Biochemist: What surface does this nanobody cover on its target, a DUF2251 domain-containing protein from Dyadobacter?

The target sequence: MKLDITHNYKIGHDTFIHSFSPTQNFGVAFEDDMTTGVFYAINKSEQPEVLDGLHIYNVADIIEKTLPTELQIGWSDDGWSAFLIINKHYHAIFDFGLRAGYCRNGIPENTGEWTLVNERQLTEEVMAKYLAPDEQRS

The starting nanobody: QVQLAESGGGLVQPGGSLRLSCSASGGFDSIKMQGWYRQAPGKQRELVASIVKTGPGNTNYADSVKGRFTISRDNVEKRVYLEMNNLKPEDTAVYYCNAWSSRTFYWGQGTQVTVSS

In silico complex, binder last:
Amino acid sequence: MKLDITHNYKIGHDTFIHSFSPTQNFGVAFEDDMTTGVFYAINKSEQPEVLDGLHIYNVADIIEKTLPTELQIGWSDDGWSAFLIINKHYHAIFDFGLRAGYCRNGIPENTGEWTLVNERQLTEEVMAKYLAPDEQRS
Amino acid sequence: QVQLAESGGGLVQPGGSLRLSCSASGGFDSIKMQGWYRQAPGKQRELVASIVKTGPGNTNYADSVKGRFTISRDNVEKRVYLEMNNLKPEDTAVYYCNAWSSRTFYWGQGTQVTVSS
Repeated sequence: MKLDITHNYKIGHDTFIHSFSPTQNFGVAFEDDMTTGVFYAINKSEQPEVLDGLHIYNVADIIEKTLPTELQIGWSDDGWSAFLIINKHYHAIFDFGLRAGYCRNGIPENTGEWTLVNERQLTEEVMAKYLAPDEQRS
Repeated sequence: QVQLAESGGGLVQPGGSLRLSCSASGGFDSIKMQGWYRQAPGKQRELVASIVKTGPGNTNYADSVKGRFTISRDNVEKRVYLEMNNLKPEDTAVYYCNAWSSRTFYWGQGTQVTVSS
């Protein structure tokens, strides 16, 4: 995995961060619109569009909002998977090859538009499959 | 609804420069990300450059234009610019501005750039 973005922000402050795959015609964006934090998958081909969105948090549910929050976005070495990392913890994955989106709370349910994989929850079992590339496991 | 308008296209000699401008009616401050795309005849539309409203590393460029093109956002003039330097015949295309607002991409009508002697 290669990190593209490292950014400090405060939860509940208007925030928009984006990253494009280094090798593929995909991208991701994170937005805190002062009510929710959401991670989006983007097709950046000839007609860019929003493909999927994963709910990350409700601002109202967050107790500690005064300290800086570290947000990181990384990509798999082949550029087919994107990772959202908040305060050193994985919060979401988009897999553009499988057409899957996973987040910790598993919301929203897959509507079947772009996303093919119905499993939405980023469990330890799911996470393990993405953290174990053959030559990158050192 | 965001409506975008491009300007600044034209005919220029190889090695020349142009500055494209993108204005937004009814929503510049709500726009989170803008980009410039181009489409040459018989080719697919491709990303040239993008810029986000805030945040680190807020610009991205296609490899073919790195070092020659610069995207910028002017919050006072409420415009996004593409400064194109050292233009090549391969840069000949219709250039489109787009913008992300409210989970949607909006597009301009395009402006023609022709690099020819």

Structural biologist: A face of strands bearing the target's F16, H18, F20, Y40, I42 and V50, bordered by loops carrying D14, E46 and P48. All structures and binding effects here are computed, not measured. Numbering is sequential along each chain, with no antibody scheme.

Biochemist: Take F to K at position 105, in the binder's CDR3. The ring rests on the target's I42, P48 and E49. Is the variant at least as good as the parent sequence, our best so far?

Structural biologist: No, it is predicted to fall short. No reliable binding pose emerges. Lysine may be a poor substitute for a ring on this largely nonpolar patch.

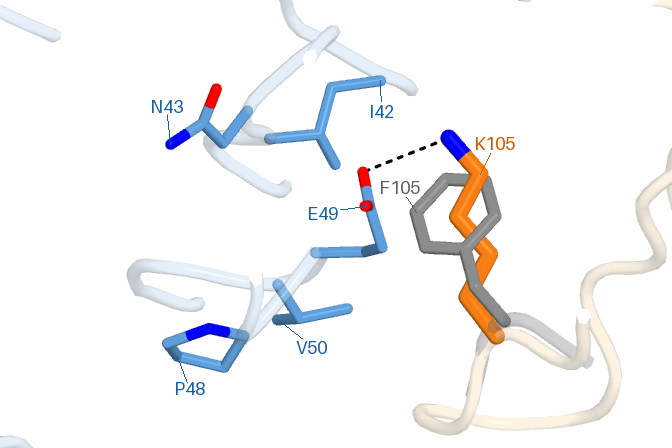
F to K at position 105 near target I42, P48 and E49, with the old side chain gray, the new one orange and target residues blue. The close-ups each come from a single predicted structure, whose polar contacts are dashed; the discussion ignores those that don't recur across predictions.

Biochemist: In CDR2, S50 hydrogen-bonds to the target's H18. Is S to Y at position 50 neutral?

Structural biologist: Yes, roughly neutral in the prediction. Tyrosine keeps that bond and leans on H18 and F20, but the binder's N60 loses its own bond to H18, perhaps cancelling the gain. The parent sequence stays.

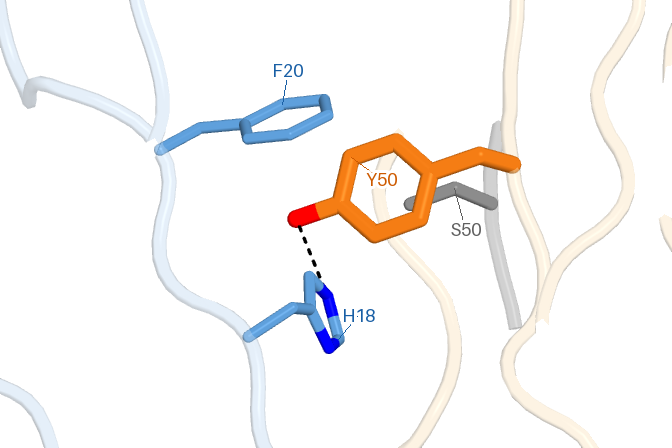
S to Y at position 50, with target H18 and F20.

Biochemist: How does the interaction respond to S to Y at position 50 plus F to V at position 105, the same two sites?

Structural biologist: The modelled interaction is diminished, and the pose becomes uncertain. Since tyrosine alone is tolerated, suspicion falls on valine, which may be too short for the patch.

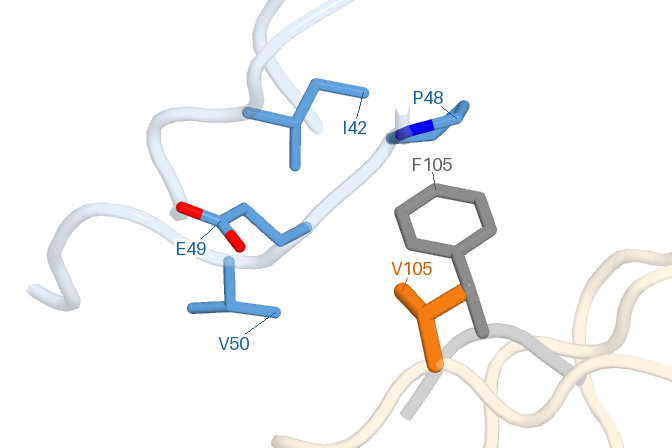
F to V at position 105, with target I42, P48 and E49.

Biochemist: Try S to D at position 50, G to Y at position 55 and F to I at position 105. G55, in CDR2, has no steady partner. Which way does affinity move?

Structural biologist: Neither way; predicted affinity is about unchanged. D50 still bonds to the target's H18, Y55 gains a bond to H7, and I105 holds P48 and E49 but loses I42. Gains and losses may balance, and nothing carries forward.

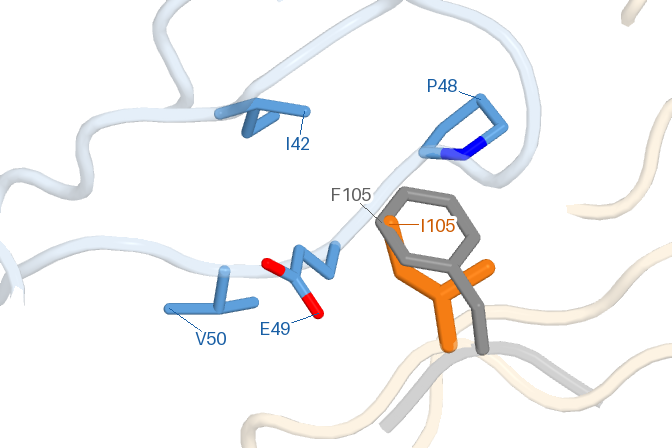
F to I at position 105, with target I42, P48 and E49.

Biochemist: Consider K to W at position 32, V to W at position 52 and R to Y at position 103. CDR1's K32 salt-bridges to the target's D14 and touches F16, CDR2's V52 lies against F16 and H18, and CDR3's R103 bonds to Y40. Does this measure up to the parent sequence?

Structural biologist: No, it is predicted to do worse, with no dependable pose. Crowding and the lost salt bridge are plausible causes, but the three changes can't be separated.

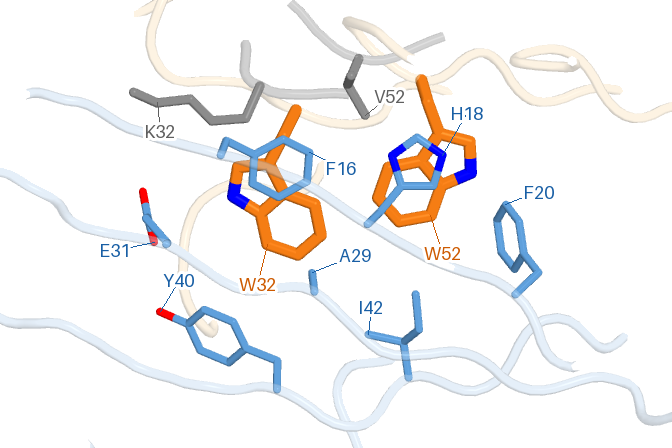
K to W at position 32 and V to W at position 52, with target F16, H18 and E31.

Biochemist: Is T to N at position 54 with F to N at position 105 neutral? T54, in CDR2, only grazes the target's F16, while F105 covers its usual patch.

Structural biologist: Yes, about neutral as computed. N54 bonds to the target's backbone at D14, and N105 does so at P48. These bonds may compensate for the missing ring. We keep the parent sequence.

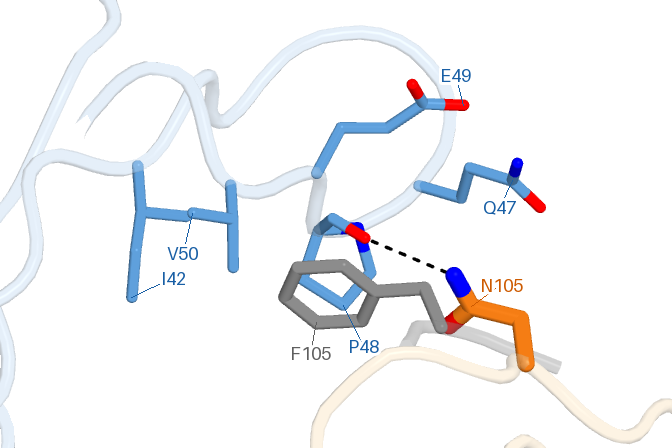
F to N at position 105, with target Q47 and P48.

Biochemist: What about G to N at position 55 with S to G at position 102, in CDR3? Neither old residue holds the target steadily.

Structural biologist: The predicted interaction is enhanced, and this becomes the parent sequence. N55 bonds to the target's H7 and touches I17, while the binder's T54 gains a bond to F16's backbone. G102 makes no lasting contact, so better anchoring of CDR2 seems likelier, though the changes come together.

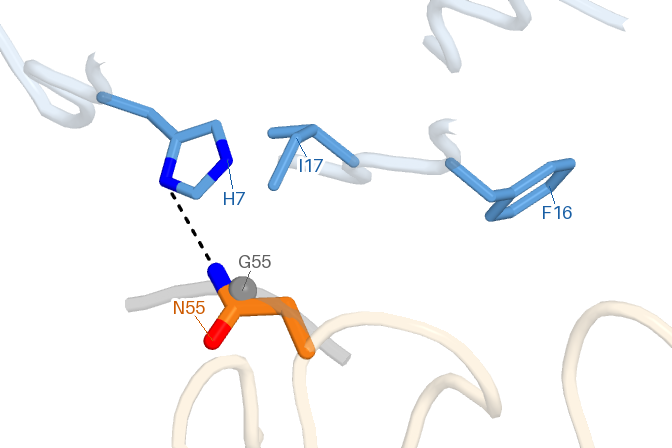
G to N at position 55, with target H7, F16 and I17.

Biochemist: Take K to R at position 32, M to I at position 33 and W to F at position 100. K32 now pairs with the target's D14 and E31, and M33 touches F16 and H18. CDR3's W100 spans F16, A29, Y40, I42 and V50. Where does affinity go?

Structural biologist: It is expected to stay about level, so nothing is adopted. R32 and I33 keep the old partners, while F100 retains only F16 and V50. Opposing effects could be hidden here.

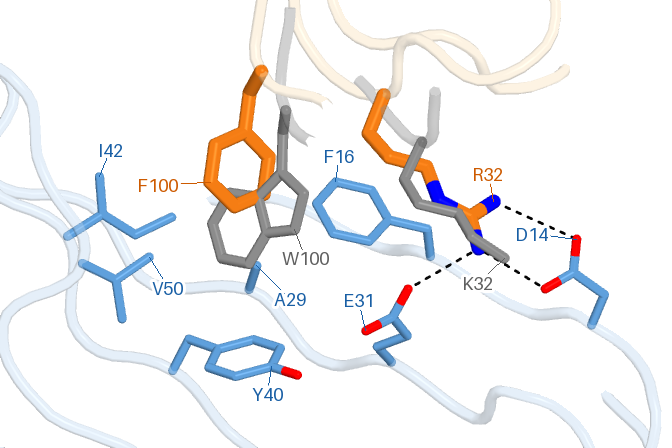
W to F at position 100 and K to R at position 32, with target D14, F16, E31 and V50.

Biochemist: Does K to R at position 32 alone, at that same acidic pair, equal the parent sequence?

Structural biologist: Yes, and it surpasses it by a wide predicted margin, so it carries forward. R32 keeps both salt bridges and adds a bond to the target's T15 backbone. Its broad guanidinium group probably serves several acceptors at once. The other two changes in the previous variant apparently mask this benefit.

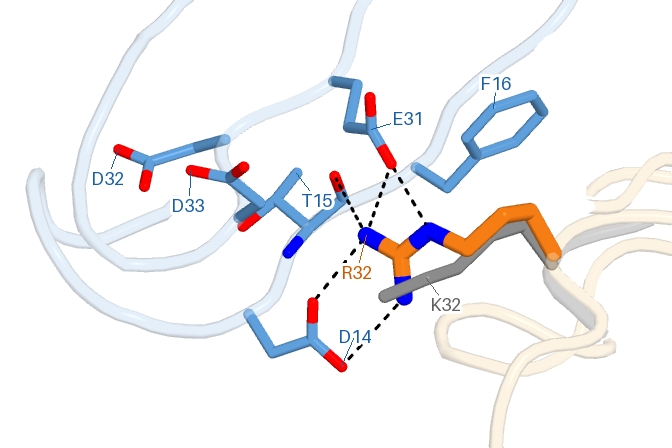
K to R at position 32, with target D14, T15 and E31.

Biochemist: Is W to M at position 100 neutral, given tryptophan's five target neighbors?

Structural biologist: No, it is predicted to be beneficial, and joins the parent sequence. M100 touches only the target's F16 and V50, and the binder's R103 trades its Y40 bond for contact with V50. A flexible chain may fit more easily, but the contacts don't explain the gain.

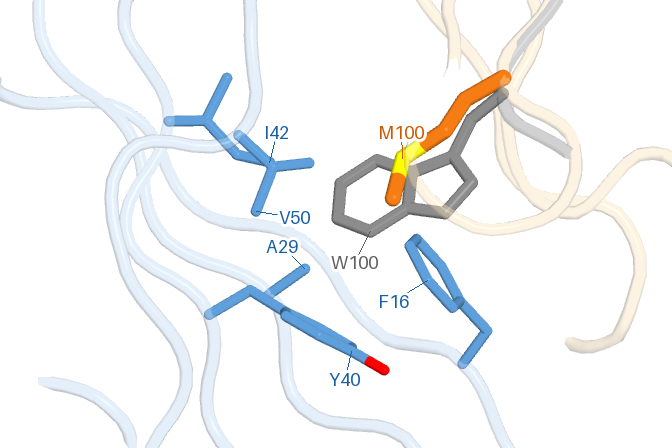
W to M at position 100, with target F16, Y40, I42 and V50.

Biochemist: How does V to L at position 52, against the target's F16 and H18, alter the interaction?

Structural biologist: The computed interaction is greatly diminished. Leucine touches the same pair, but the binder's M33 loses F16 and S50 loses its H18 bond. The extra bulk probably displaces these neighbors.

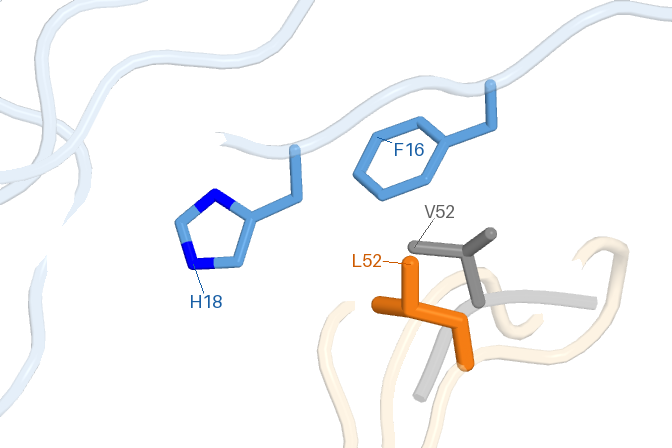
V to L at position 52, with target F16 and H18.

Biochemist: Try Q to N at position 34, V to G at position 52 and P to D at position 56. Of these, only V52 currently has steady target contacts. Up or down?

Structural biologist: Neither; predicted affinity hardly shifts, and the parent sequence stands. N34 and D56 find no steady partner. G52 nearly lets go of the target, while the binder's S50 and N58 settle against H18, perhaps compensating.

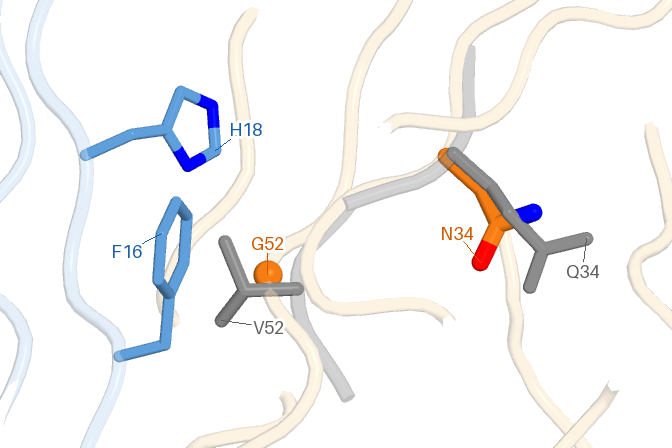
V to G at position 52 and Q to N at position 34, with target F16 and H18.

Biochemist: N55 bonds to the target's H7 and touches I17. Does N to G at position 55 hold its own against the parent sequence?

Structural biologist: No, the prediction puts it behind. Glycine only brushes those residues, and S50's bond to the target's H18 goes too. That supports asparagine's part in the earlier gain.

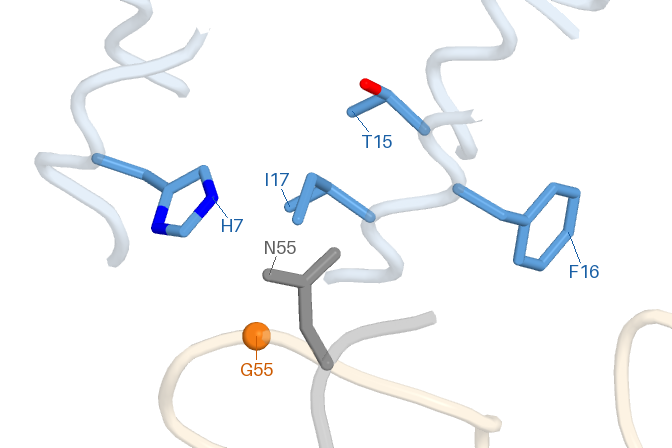
N to G at position 55, with target H7 and I17.

Biochemist: Is V to G at position 52, with K to S at position 53 and P to D at position 56, neutral? V52 meets the target's F16 and H18, K53 skims D14, and P56 has no steady partner.

Structural biologist: No, it is predicted to help, and becomes the parent sequence. G52 and S53 make little contact, but D56 bonds to the target's H7 and touches T15, while N55 releases H7 and I17. CDR2 seems to reseat itself. G52 and D56 bring no gain alongside N34, so context matters and no single change earns the credit.

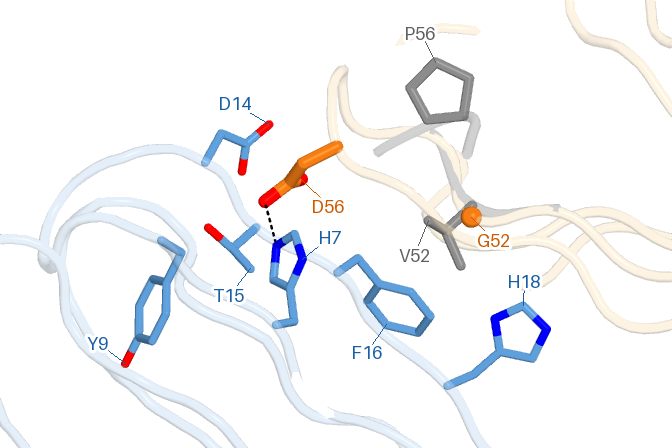
P to D at position 56 and V to G at position 52, with the old binder laid onto the new pose near target H7, T15, F16 and H18.

Biochemist: F105 now rests on the target's P48 and E49. What does F to Q at position 105 do?

Structural biologist: It diminishes the modelled interaction. Glutamine keeps only P48, and the binder's M100 loses the target's V50. The ring may help seat CDR3, so it stays.

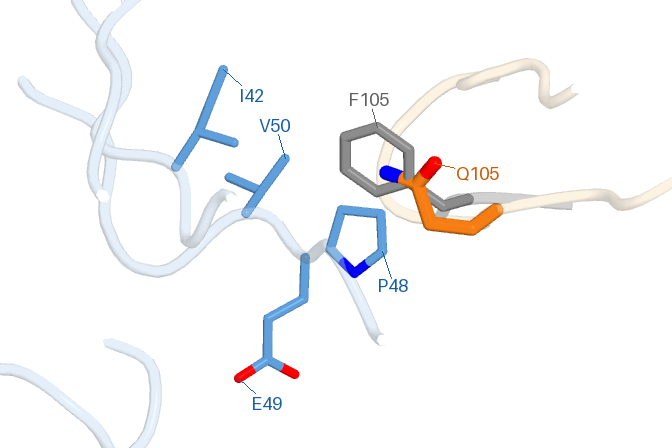
F to Q at position 105, with target P48, E49 and V50.

Biochemist: Which design comes out best overall?

Structural biologist: The one carrying R32, G52, S53, N55, D56, M100 and G102. It is predicted to bind far better than the start, with a confidently modelled interface.

Its sequence: QVQLAESGGGLVQPGGSLRLSCSASGGFDSIRMQGWYRQAPGKQRELVASIGSTNDGNTNYADSVKGRFTISRDNVEKRVYLEMNNLKPEDTAVYYCNAMSGRTFYWGQGTQVTVSS

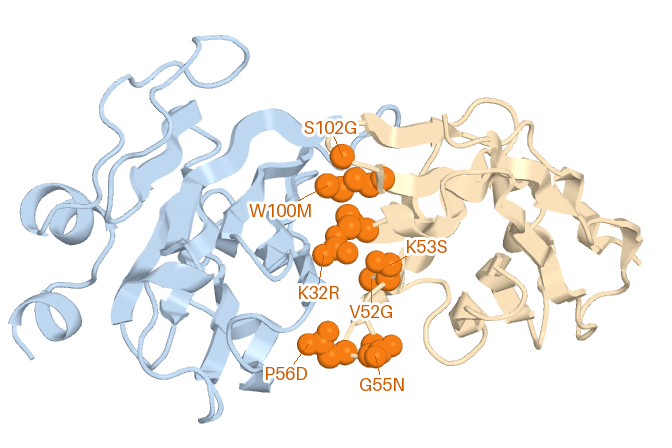
The final complex, with the target pale blue, the binder pale orange and side chains that differ from the start as orange spheres.

Biochemist: So what does this target want from a binder?

Structural biologist: The predictions favor arginine at binder position 32 for the target's D14 and E31, methionine at 100 against F16 and V50, and phenylalanine at 105 over P48. In CDR2, they favor a polar partner for H7 at 55 or 56, and a hydrogen-bonding residue at 50 for H18. Framework Y37, R45 and W107 cover the target's loop around E46 and P48 throughout the well-defined poses at the start and finish. Avoid anything larger than valine at 52, and be wary of replacing F105: lysine and glutamine each weaken predicted binding, and other substitutes at best break even alongside further changes.